The surface covered by this nanobody lay on an RNA-polymerase-subunit kinase from maize, or possibly one domain of it. It was a patch of helices and loops, with exposed hydrophobic side chains bordered by charged ones.

Target sequence: MSSNLYLVFEYMEHDLAGLAATPGLKFSEPQVKCYMQQLLSGLDHCHNRGVLHRDIKGANLLLDNNGILKIADFGLATFFNPKQKQHLTSRVVTLWYRPPELLLGATNYGAAVDLWSVDCILAELLSGKPIMPGRTEVEQLHKFFKLCSSPSEEF

Starting nanobody: QVQLVESGGGLVQAGGSLRLSCAASGATSSLNVRTWFRQAPGKEREFVAAVNPENGKKTYLPSVKGRFTISRDNAKNTVYLQMSSLKPEDTAVYYCGGMRFPSLTGRLFLLYWGQGTQVTVSS

Backbone model:
């Protein structure tokens, strides 16, 4: 008898991208903090179990009317082992949320790829618009390098 | 800990060619990508080209694609930028760079720069 994996989804009224695009709607700082805490908690759960999501973006963050956030769409997810060199595809993550190492062809990467996307979402929620809305991989890299300061940066 | 030294700049006529070199020393095994940037007078520094030594992936600024070629010599820890069909708009100080990606458990990018080499393209 084979094991089956079932993904069970609760009904969720909204996604974060759809809500953020609502005319006149502004998230308060406490709302942003609450959403980010839930997102990071959910990702920590995945990463501790060896799962990379690889497509974190507002459209994949579902919200109910009670302010509960859930991560959806694991279609690009993979298992990873931080103790082993791996050969993972670099052609993942939606372009605007894709970290520089993937744009530059890394095939051995970890949780930082999801956390980069989280930081892009945070910046987007605070400013009201995407931080790096590139149209091509090269344009995306250019936007990243324009944001860089000093020789050592922590994201 | 990583030192990058550019050479090969100079004065060249429009339509001409130059080959820039970037020698790396120190903890060079920590570099995941080798890059070139340039800065024209009064402008921001801009990305020109990158190569990932592990898989050979090359990336170019659109305005130089087809005219510039990034390449490497692993034995000499040296990266080159072959510039052809040069235009006055290519006049800039060219900087060699190197990037270290985050470790599997870390989040830090490190970006290293050389001191630059002047390229001047006369019309």
């Amino acid at each position: 008898m084979s094991s089956n994996l079932y993904l069970v989804f609760e009904y969720m009224e909204h996604d974060l991208a759809g809500l953020a695009a609502t005319p006149g709607l502004k998230f308060s700082e406490p709302q942003v903090k609450c959403y980010m805490q839930q997102l990071l908690s959910g990702l920590d759960h995945c990463h501790n179990r060896g799962v990379l999501h690889r497509d974190i973006k507002g459209a994949n963050l579902l919200l109910d009317n009670n302010g509960i956030l859930k991560i959806a769409d694991f279609g690009l997810a993979t298992f990873f082992n931080p103790k082993q060199k791996q050969h993972l595809t670099s052609r993942v993550v939606t372009l605007w949320y894709r970290p520089p190492e993937l744009l530059l062809g890394a095939t051995n990467y970890g949780a930082a790829v999801d956390l980069w996307s989280v930081d892009c979402i945070l910046a987007e929620l605070l400013s009201g618009k995407p931080i790096m809305p590139g149209r091509t991989e090269v344009e995306q890299l250019h936007k990243f390098f324009k944001l860089c300061s000093s020789p050592s940066e922590e994201f | 800990q990583v030192q990058l030294v550019e050479s090969g700049g100079g004065l060249v006529q429009a339509g001409g060619s130059l080959r820039l070199s970037c020698a790396a020393s120190g903890a060079t095994s920590s570099l995941n990508v080798r890059t070139w940037f340039r800065q024209a007078p009064g402008k921001e520094r801009e990305f020109v080209a990158a190569v990932n030594p592990e898989n050979g992936k090359k990336t170019y600024l659109p305005s130089v694609k087809g005219r510039f070629t990034i390449s490497r010599d692993n034995a000499k820890n040296t990266v080159y930028l072959q510039m052809s069909s040069l235009k006055p708009e290519d006049t800039a100080v060219y900087y060699c760079g190197g990037m270290r990606f985050p470790s599997l458990t870390g989040r830090l990018f490190l970006l290293y720069w050389g001191q630059g080499t002047q390229v001047t393209v006369s019309s």

Numbering runs sequentially along each chain, not by an antibody scheme. All structures and binding changes here were computed from predicted interfaces, and none was measured.

At the start, the binder's CDR3 lay across the target's P100, E101, L104, W116 and F144. CDR2 supplied hydrogen bonds and salt bridges, while framework residues F37 and F47 met the target's F145. A script chose the mutations, applying each set to the best design so far, the parent.

## Trial 1: N52M+F109K

As for N52M+F109K, the binder ended up with weaker predicted binding, and the parent stayed. In CDR2, N52 had hydrogen-bonded to the target's L104 backbone, whereas methionine only touched the target's A106. In CDR3, F109 had nestled against the target's P100, E101 and W116, but lysine went to E154 instead. The pose shifted too, and either lost anchor could have mattered.

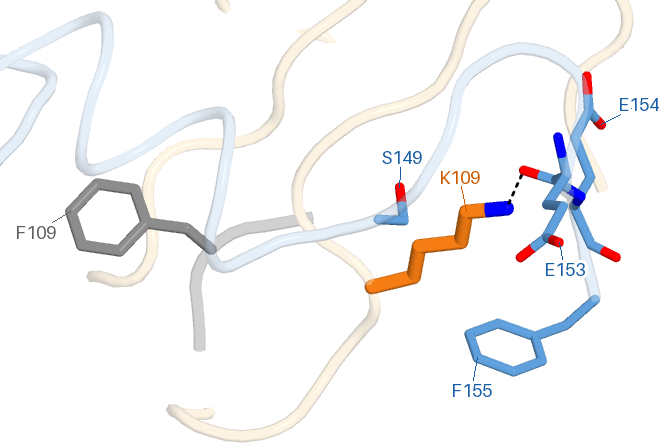
F109K near the target's E153, E154 and F155, with the old binder laid onto the new pose, the old side chain gray, the new one orange and target residues blue. Each close-up shows one of several predicted models, with close polar atoms joined by dashes; some don't hold up in repeat predictions, and the text doesn't count them.

## Trial 2: K57R+M99F+L104R+L110K

The prediction for K57R+M99F+L104R+L110K was poorer binding, so the set was dropped. R57 kept the salt bridge to the target's E137 but approached its like-charged R91. In CDR3, F99 held the target's F144 while losing L104 and F145. R104 hydrogen-bonded to the target's P82 backbone but gave up N108 and Y109, and K110 found no steady partner. Lost packing plausibly outweighed the new bond.

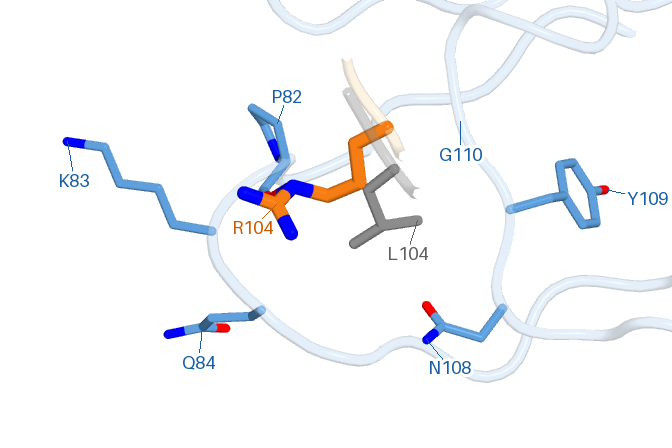
L104R beside the target's P82, N108 and Y109.

## Trial 3: L110P

With L110P, the binder was expected to bind far less avidly, and the parent remained. L110, in CDR3, had no steady target contact to lose, yet the variant could not be placed with confidence. Proline restricts the backbone and removes an amide hydrogen, so it may have distorted the loop.

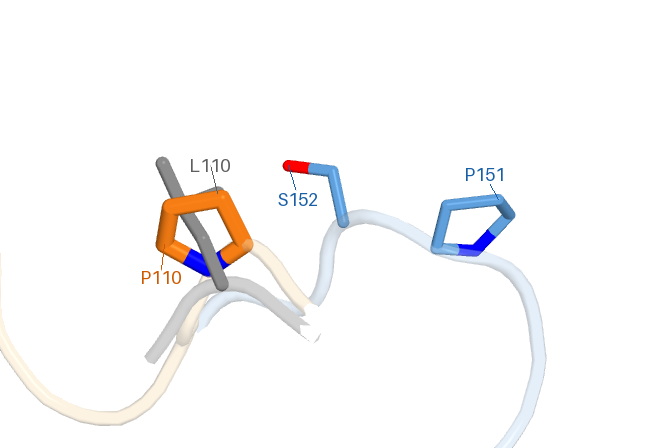
L110P near the target's P151 and S152, with the variant laid onto the earlier pose.

## Trial 4: V33I+K57G+T59S+F109W

V33I+K57G+T59S+F109W ended up far worse in predicted binding and was discarded. No reliable pose emerged, so only the old contacts could guide us. V33, in CDR1, had touched the target's L104, K57 had paired with its E137, and T59 had grazed its V138 and L141. Tryptophan may have crowded the site that F109 occupied, but no single mutation could be blamed.

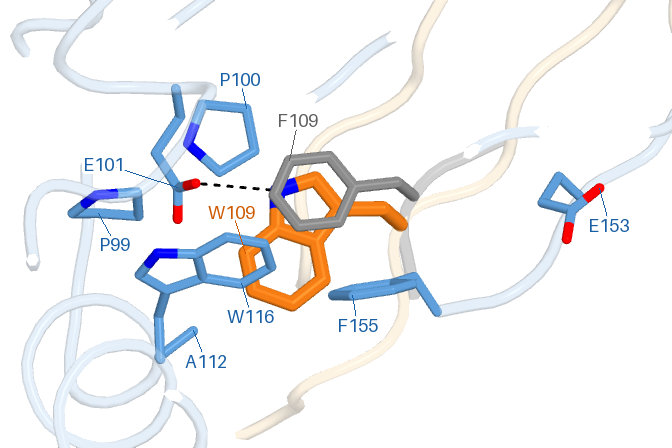
F109W among the target's P100, E101 and W116.

## Trial 5: M99W

M99W made the modelled binding worse and was not kept. Methionine had reached the target's L104, F144 and F145, while tryptophan met only F144, just as phenylalanine had. A rigid ring apparently fitted this hydrophobic spot less well than a flexible chain.

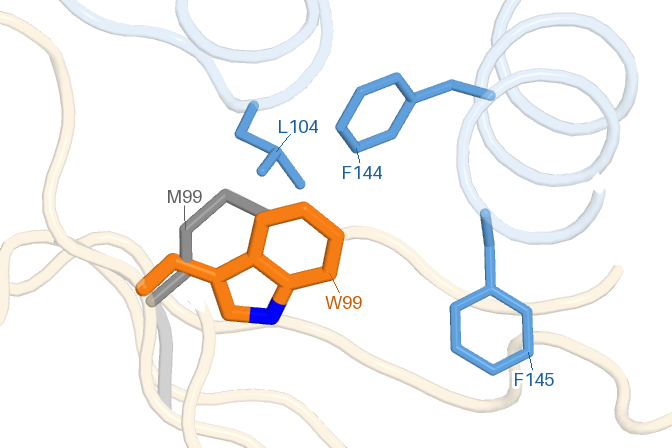
M99W beside the target's L104, F144 and F145.

## Trial 6: V33L+E54P+R107V+L108N

With V33L+E54P+R107V+L108N, expected binding fell sharply, leaving the parent in place. The binder's E54 and R107 had formed salt bridges with the target's K85 and D119, which proline and valine cannot do. Its V33 and L108 had touched the target's L104 and E154. Losing the charge pairs was a plausible cause, but there was no trustworthy pose to inspect.

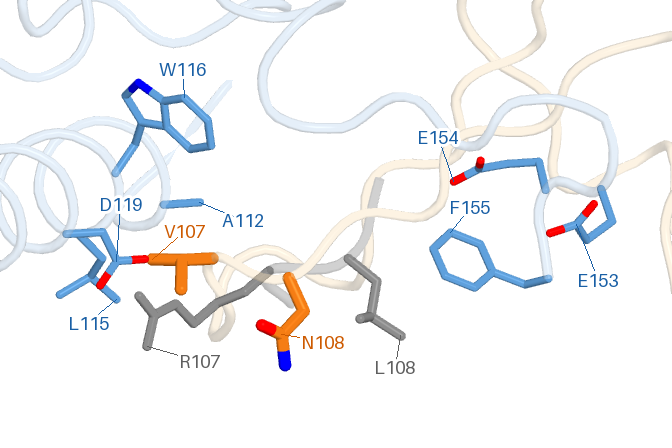
R107V+L108N near the target's L115, D119 and E154.

## Trial 7: L111A

As for L111A, predicted binding ended up weaker, and leucine stayed. This CDR3 residue had only brushed the target's P151, and alanine made no steady contact. The pose shifted, bringing the binder's T35 and A50 onto the target's F145, but breaking the E54 salt bridge and pulling M99 and F101 off the target's L104. Bulk here may have helped seat the loop.

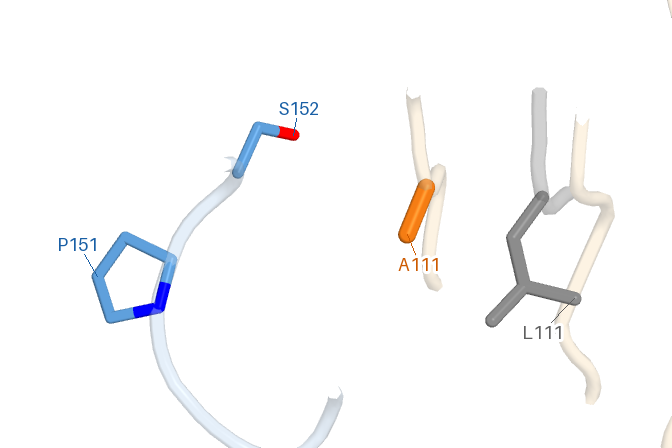
L111A near the target's P151 and S152.

## Trial 8: N55D+P102M+G106T+L108V

The computed verdict on N55D+P102M+G106T+L108V was much weaker binding, and the set was dropped. N55 had hydrogen-bonded to the target's G105 backbone, and aspartate lacks its donor group. The CDR3 residues had lain near the target's E101, A112 and E154, and replacing proline and glycine could have reshaped that loop. With the pose uncertain, these remained guesses.

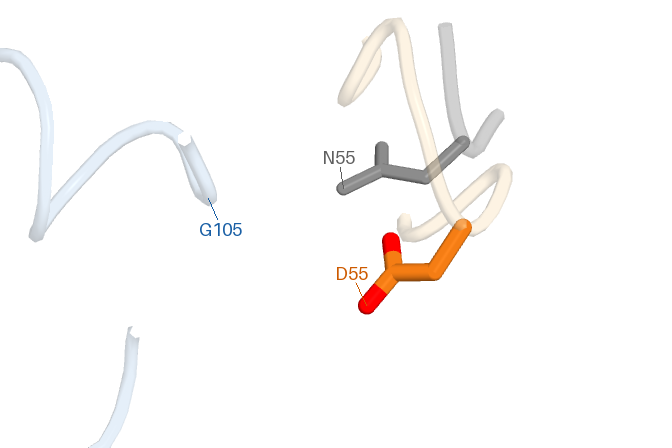
N55D beside the target's G105.

## Trial 9: L110Y

With L110Y, the binder was predicted to bind more avidly, and this became the parent. Neither leucine nor tyrosine made steady contact with the target, so direct contacts did not explain the gain. An indirect effect on CDR3 was possible, since in this new parent the binder's L111 lay against the target's F145, C148 and P151.

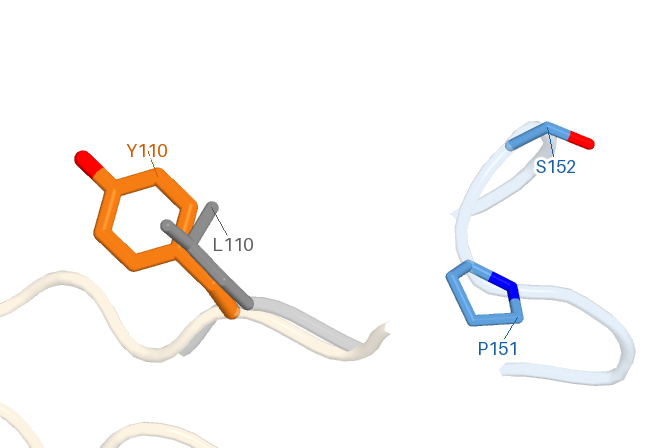
L110Y near the target's P151 and S152.

## Trial 10: V33A+F101W+F109Y+L111I

As for V33A+F101W+F109Y+L111I, the binder ended up with stronger predicted binding, and all four were carried forward. A33 eased away from the target's L104, while W101 kept its E101, L104 and A106. In this trial's parent, F109 had touched the target's W116 and F144. Tyrosine met P100, E101 and W116 and hydrogen-bonded to E101, a natural job for its hydroxyl.

I111 traded the target's P151 for F144, and the framework's W113 reached the target's F145 as F47 moved to V138. K57 lost its salt bridge and a backbone hydrogen bond. The new bond and hydrophobic packing may have compensated, though no mutation was tested alone.

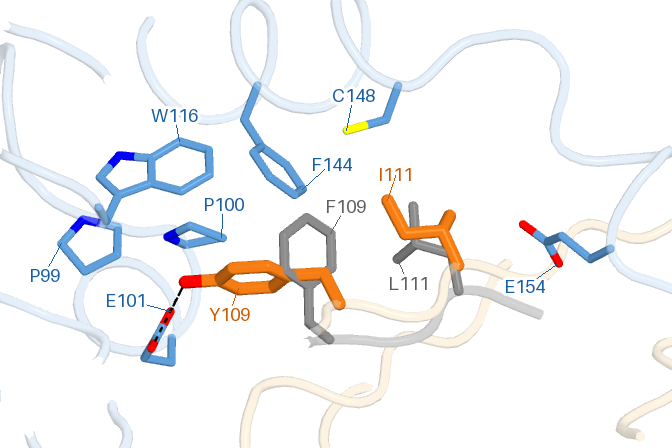
F109Y+L111I among the target's P100, E101, W116, F144 and C148.

## Trial 11: K57D+W101Y

K57D+W101Y made the binder's modelled grip weaker and was set aside. Y101 retained tryptophan's target partners, E101, L104 and A106, though with a smaller ring. D57 lost lysine's contact with the target's G105 and put a negative charge in the vicinity of its E137. Either could have contributed.

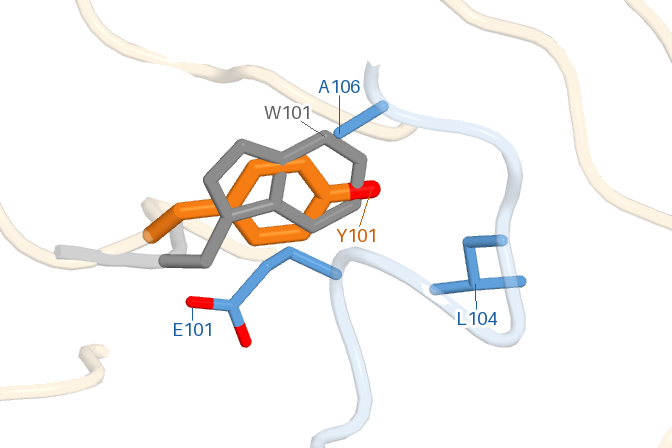
W101Y against the target's E101, L104 and A106.

## Trial 12: A33G+Y112T

With A33G+Y112T, the binder was expected to bind less avidly, so the parent stood. Position 33 still skimmed the target's L104, and position 112 in CDR3 had no steady contact either way. Elsewhere, the binder's P62 left the target's V138, and I111 left F145 as T35 reached it. The smaller residues may have given the loops less support.

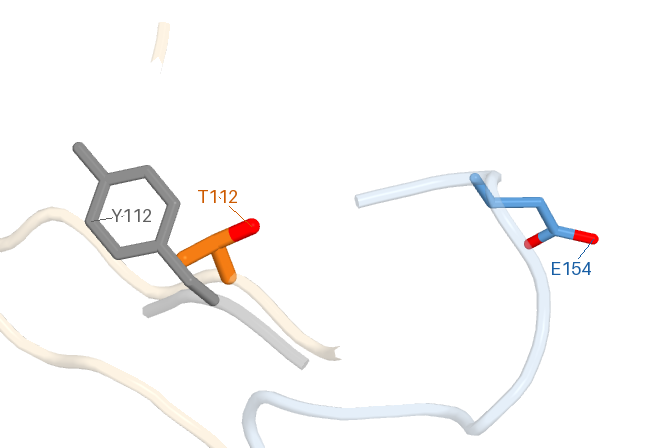
Y112T near the target's E154.

## Trial 13: P102G+L104Y+L108G+I111L

P102G+L104Y+L108G+I111L ended up worse in predicted binding and was not adopted. G102 lost the target's A112, Y104 exchanged the target's N108 and Y109 for G110, and L111 lost the target's F144. Position 108 had no steady contact before or after. The binder's R107 also lost its salt bridge, and W113 left the target's F145. The added glycines perhaps loosened CDR3.

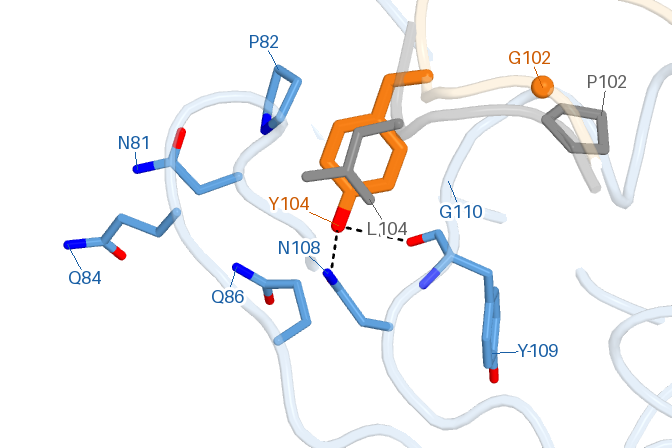
L104Y+P102G near the target's P82, N108, Y109 and G110.

## Trial 14: K57S+Y109P

The prediction for K57S+Y109P was far poorer binding, and the parent remained. S57 only grazed the target's L104 and G105. P109 touched the target's W116 and F144 but lost P100 and E101, hydrogen bond included. The binder's N52 lost its hydrogen bond as well. Removing the ring while constraining the backbone seemed the likelier cause, although it was not isolated.

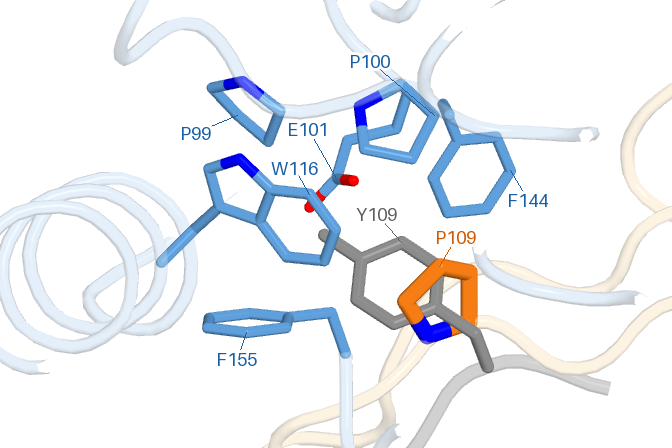
Y109P among the target's P100, E101, W116 and F144.

## Trial 15: K57R

With K57R, the binder was expected to bind about as before, so lysine stayed. Arginine kept the contact with the target's G105 and restored the salt bridge to E137. That pair apparently added little, perhaps because charges at a protein surface are already well satisfied by water.

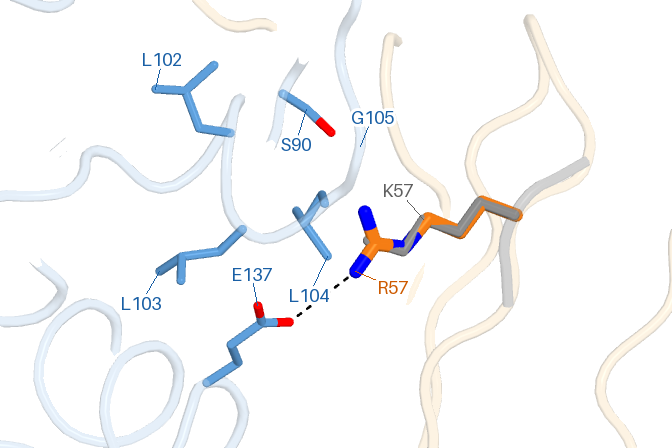
K57R near the target's G105 and E137.

## Trial 16: G56D+M99L

As for G56D+M99L, the binder ended up with better predicted binding and became the parent. Position 56, in CDR2, made no steady contact before or after. L99 let go of the target's L104 but kept P100, F144 and F145, whereas the aromatic replacements had lost F145. Leucine may have fitted with less flexibility to surrender than methionine, but the contacts could not apportion the gain.

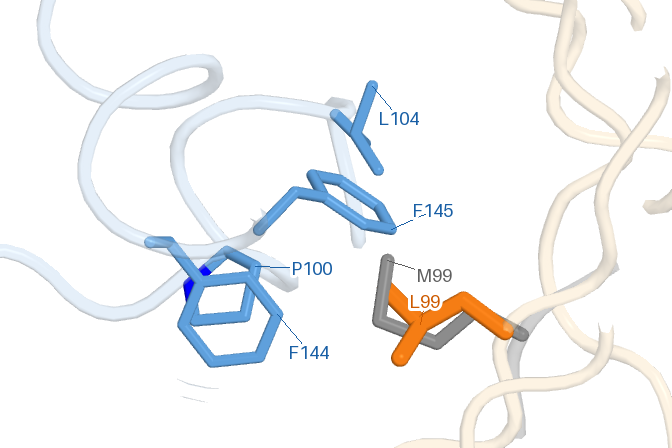
M99L beside the target's P100, L104, F144 and F145.

## Trial 17: E54D

E54D made no real difference to computed binding, and glutamate was retained. The shorter aspartate hardly reached the target's K85, so the salt bridge disappeared. This charge pair, too, seemed dispensable.

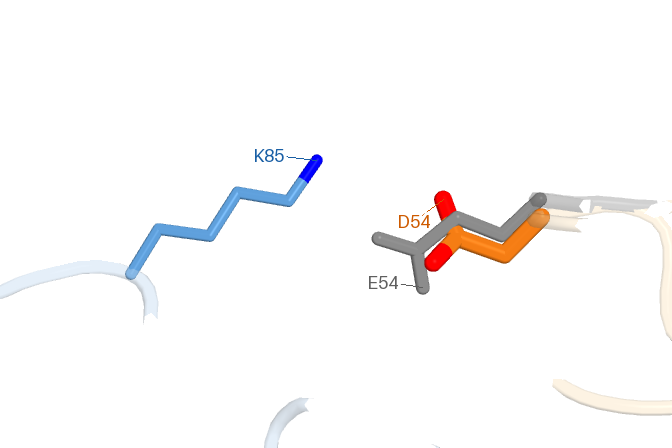
E54D beside the target's K85.

## Trial 18: E54D+T105G+Y110H+I111L

With E54D+T105G+Y110H+I111L, the binder was predicted to bind less avidly, and the parent stayed. D54 lost the target's K85, and G105 in CDR3 lost a faint touch on its P82. H110 gained the target's E153 and E154, hydrogen-bonding to the latter. As in trial 13, however, L111 lost the target's F144, and F47 replaced W113 on the target's F145. Since E54D alone had been neutral, the CDR3 mutations were the likelier cause.

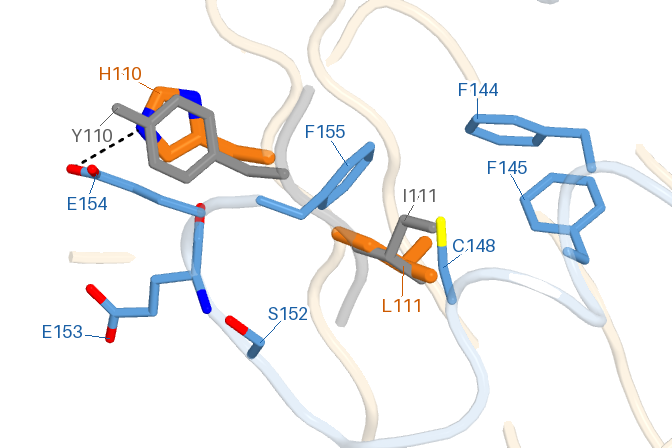
I111L+Y110H near the target's F144, F145, C148, E153 and E154.

## What the predictions favored

The best design came from trial 16 and carried V33A+G56D+M99L+F101W+F109Y+L110Y+L111I. Its predicted binding was far better than the start's, and its interface was modelled with confidence.

Final nanobody: QVQLVESGGGLVQAGGSLRLSCAASGATSSLNARTWFRQAPGKEREFVAAVNPENDKKTYLPSVKGRFTISRDNAKNTVYLQMSSLKPEDTAVYYCGGLRWPSLTGRLYYIYWGQGTQVTVSS

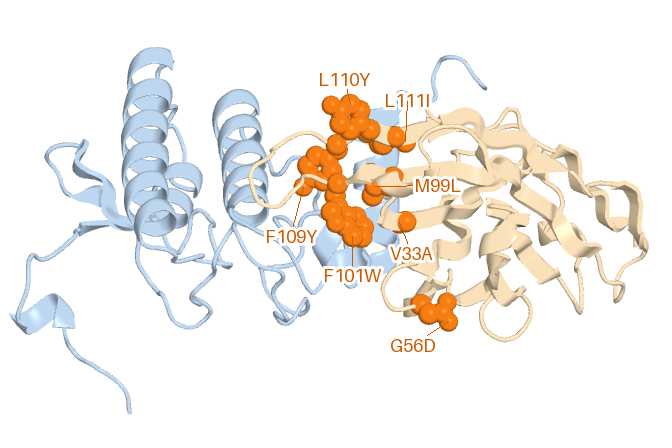
The whole final complex, with the target pale blue, the binder pale orange and side chains that differ from the start as orange spheres.

The predictions favored hydrophobic cover for the target's F144, F145 and C148, supplied by aliphatic L99 and I111, with framework F37 and W113 on F145. They favored aromatics around the target's E101: W101 reaching the target's L104 and A106, and Y109 meeting P100 and W116 while donating a hydrogen bond. Most of these choices arrived in groups, so their separate worth remained uncertain. Only tyrosine at 110 helped in isolation, and it did so without steady contact.

Around that core, the best design kept the binder's N52 and N55 bonded to the target's backbone, its L104 against the target's P82, N108 and Y109, and its R107 paired with the target's D119. Salt bridges from binder positions 54 and 57 appeared optional. The predictions argued against large rings at 99, alanine at 111 and proline at 110, and, less directly, against lysine, tryptophan or proline at 109 and new glycines in CDR3.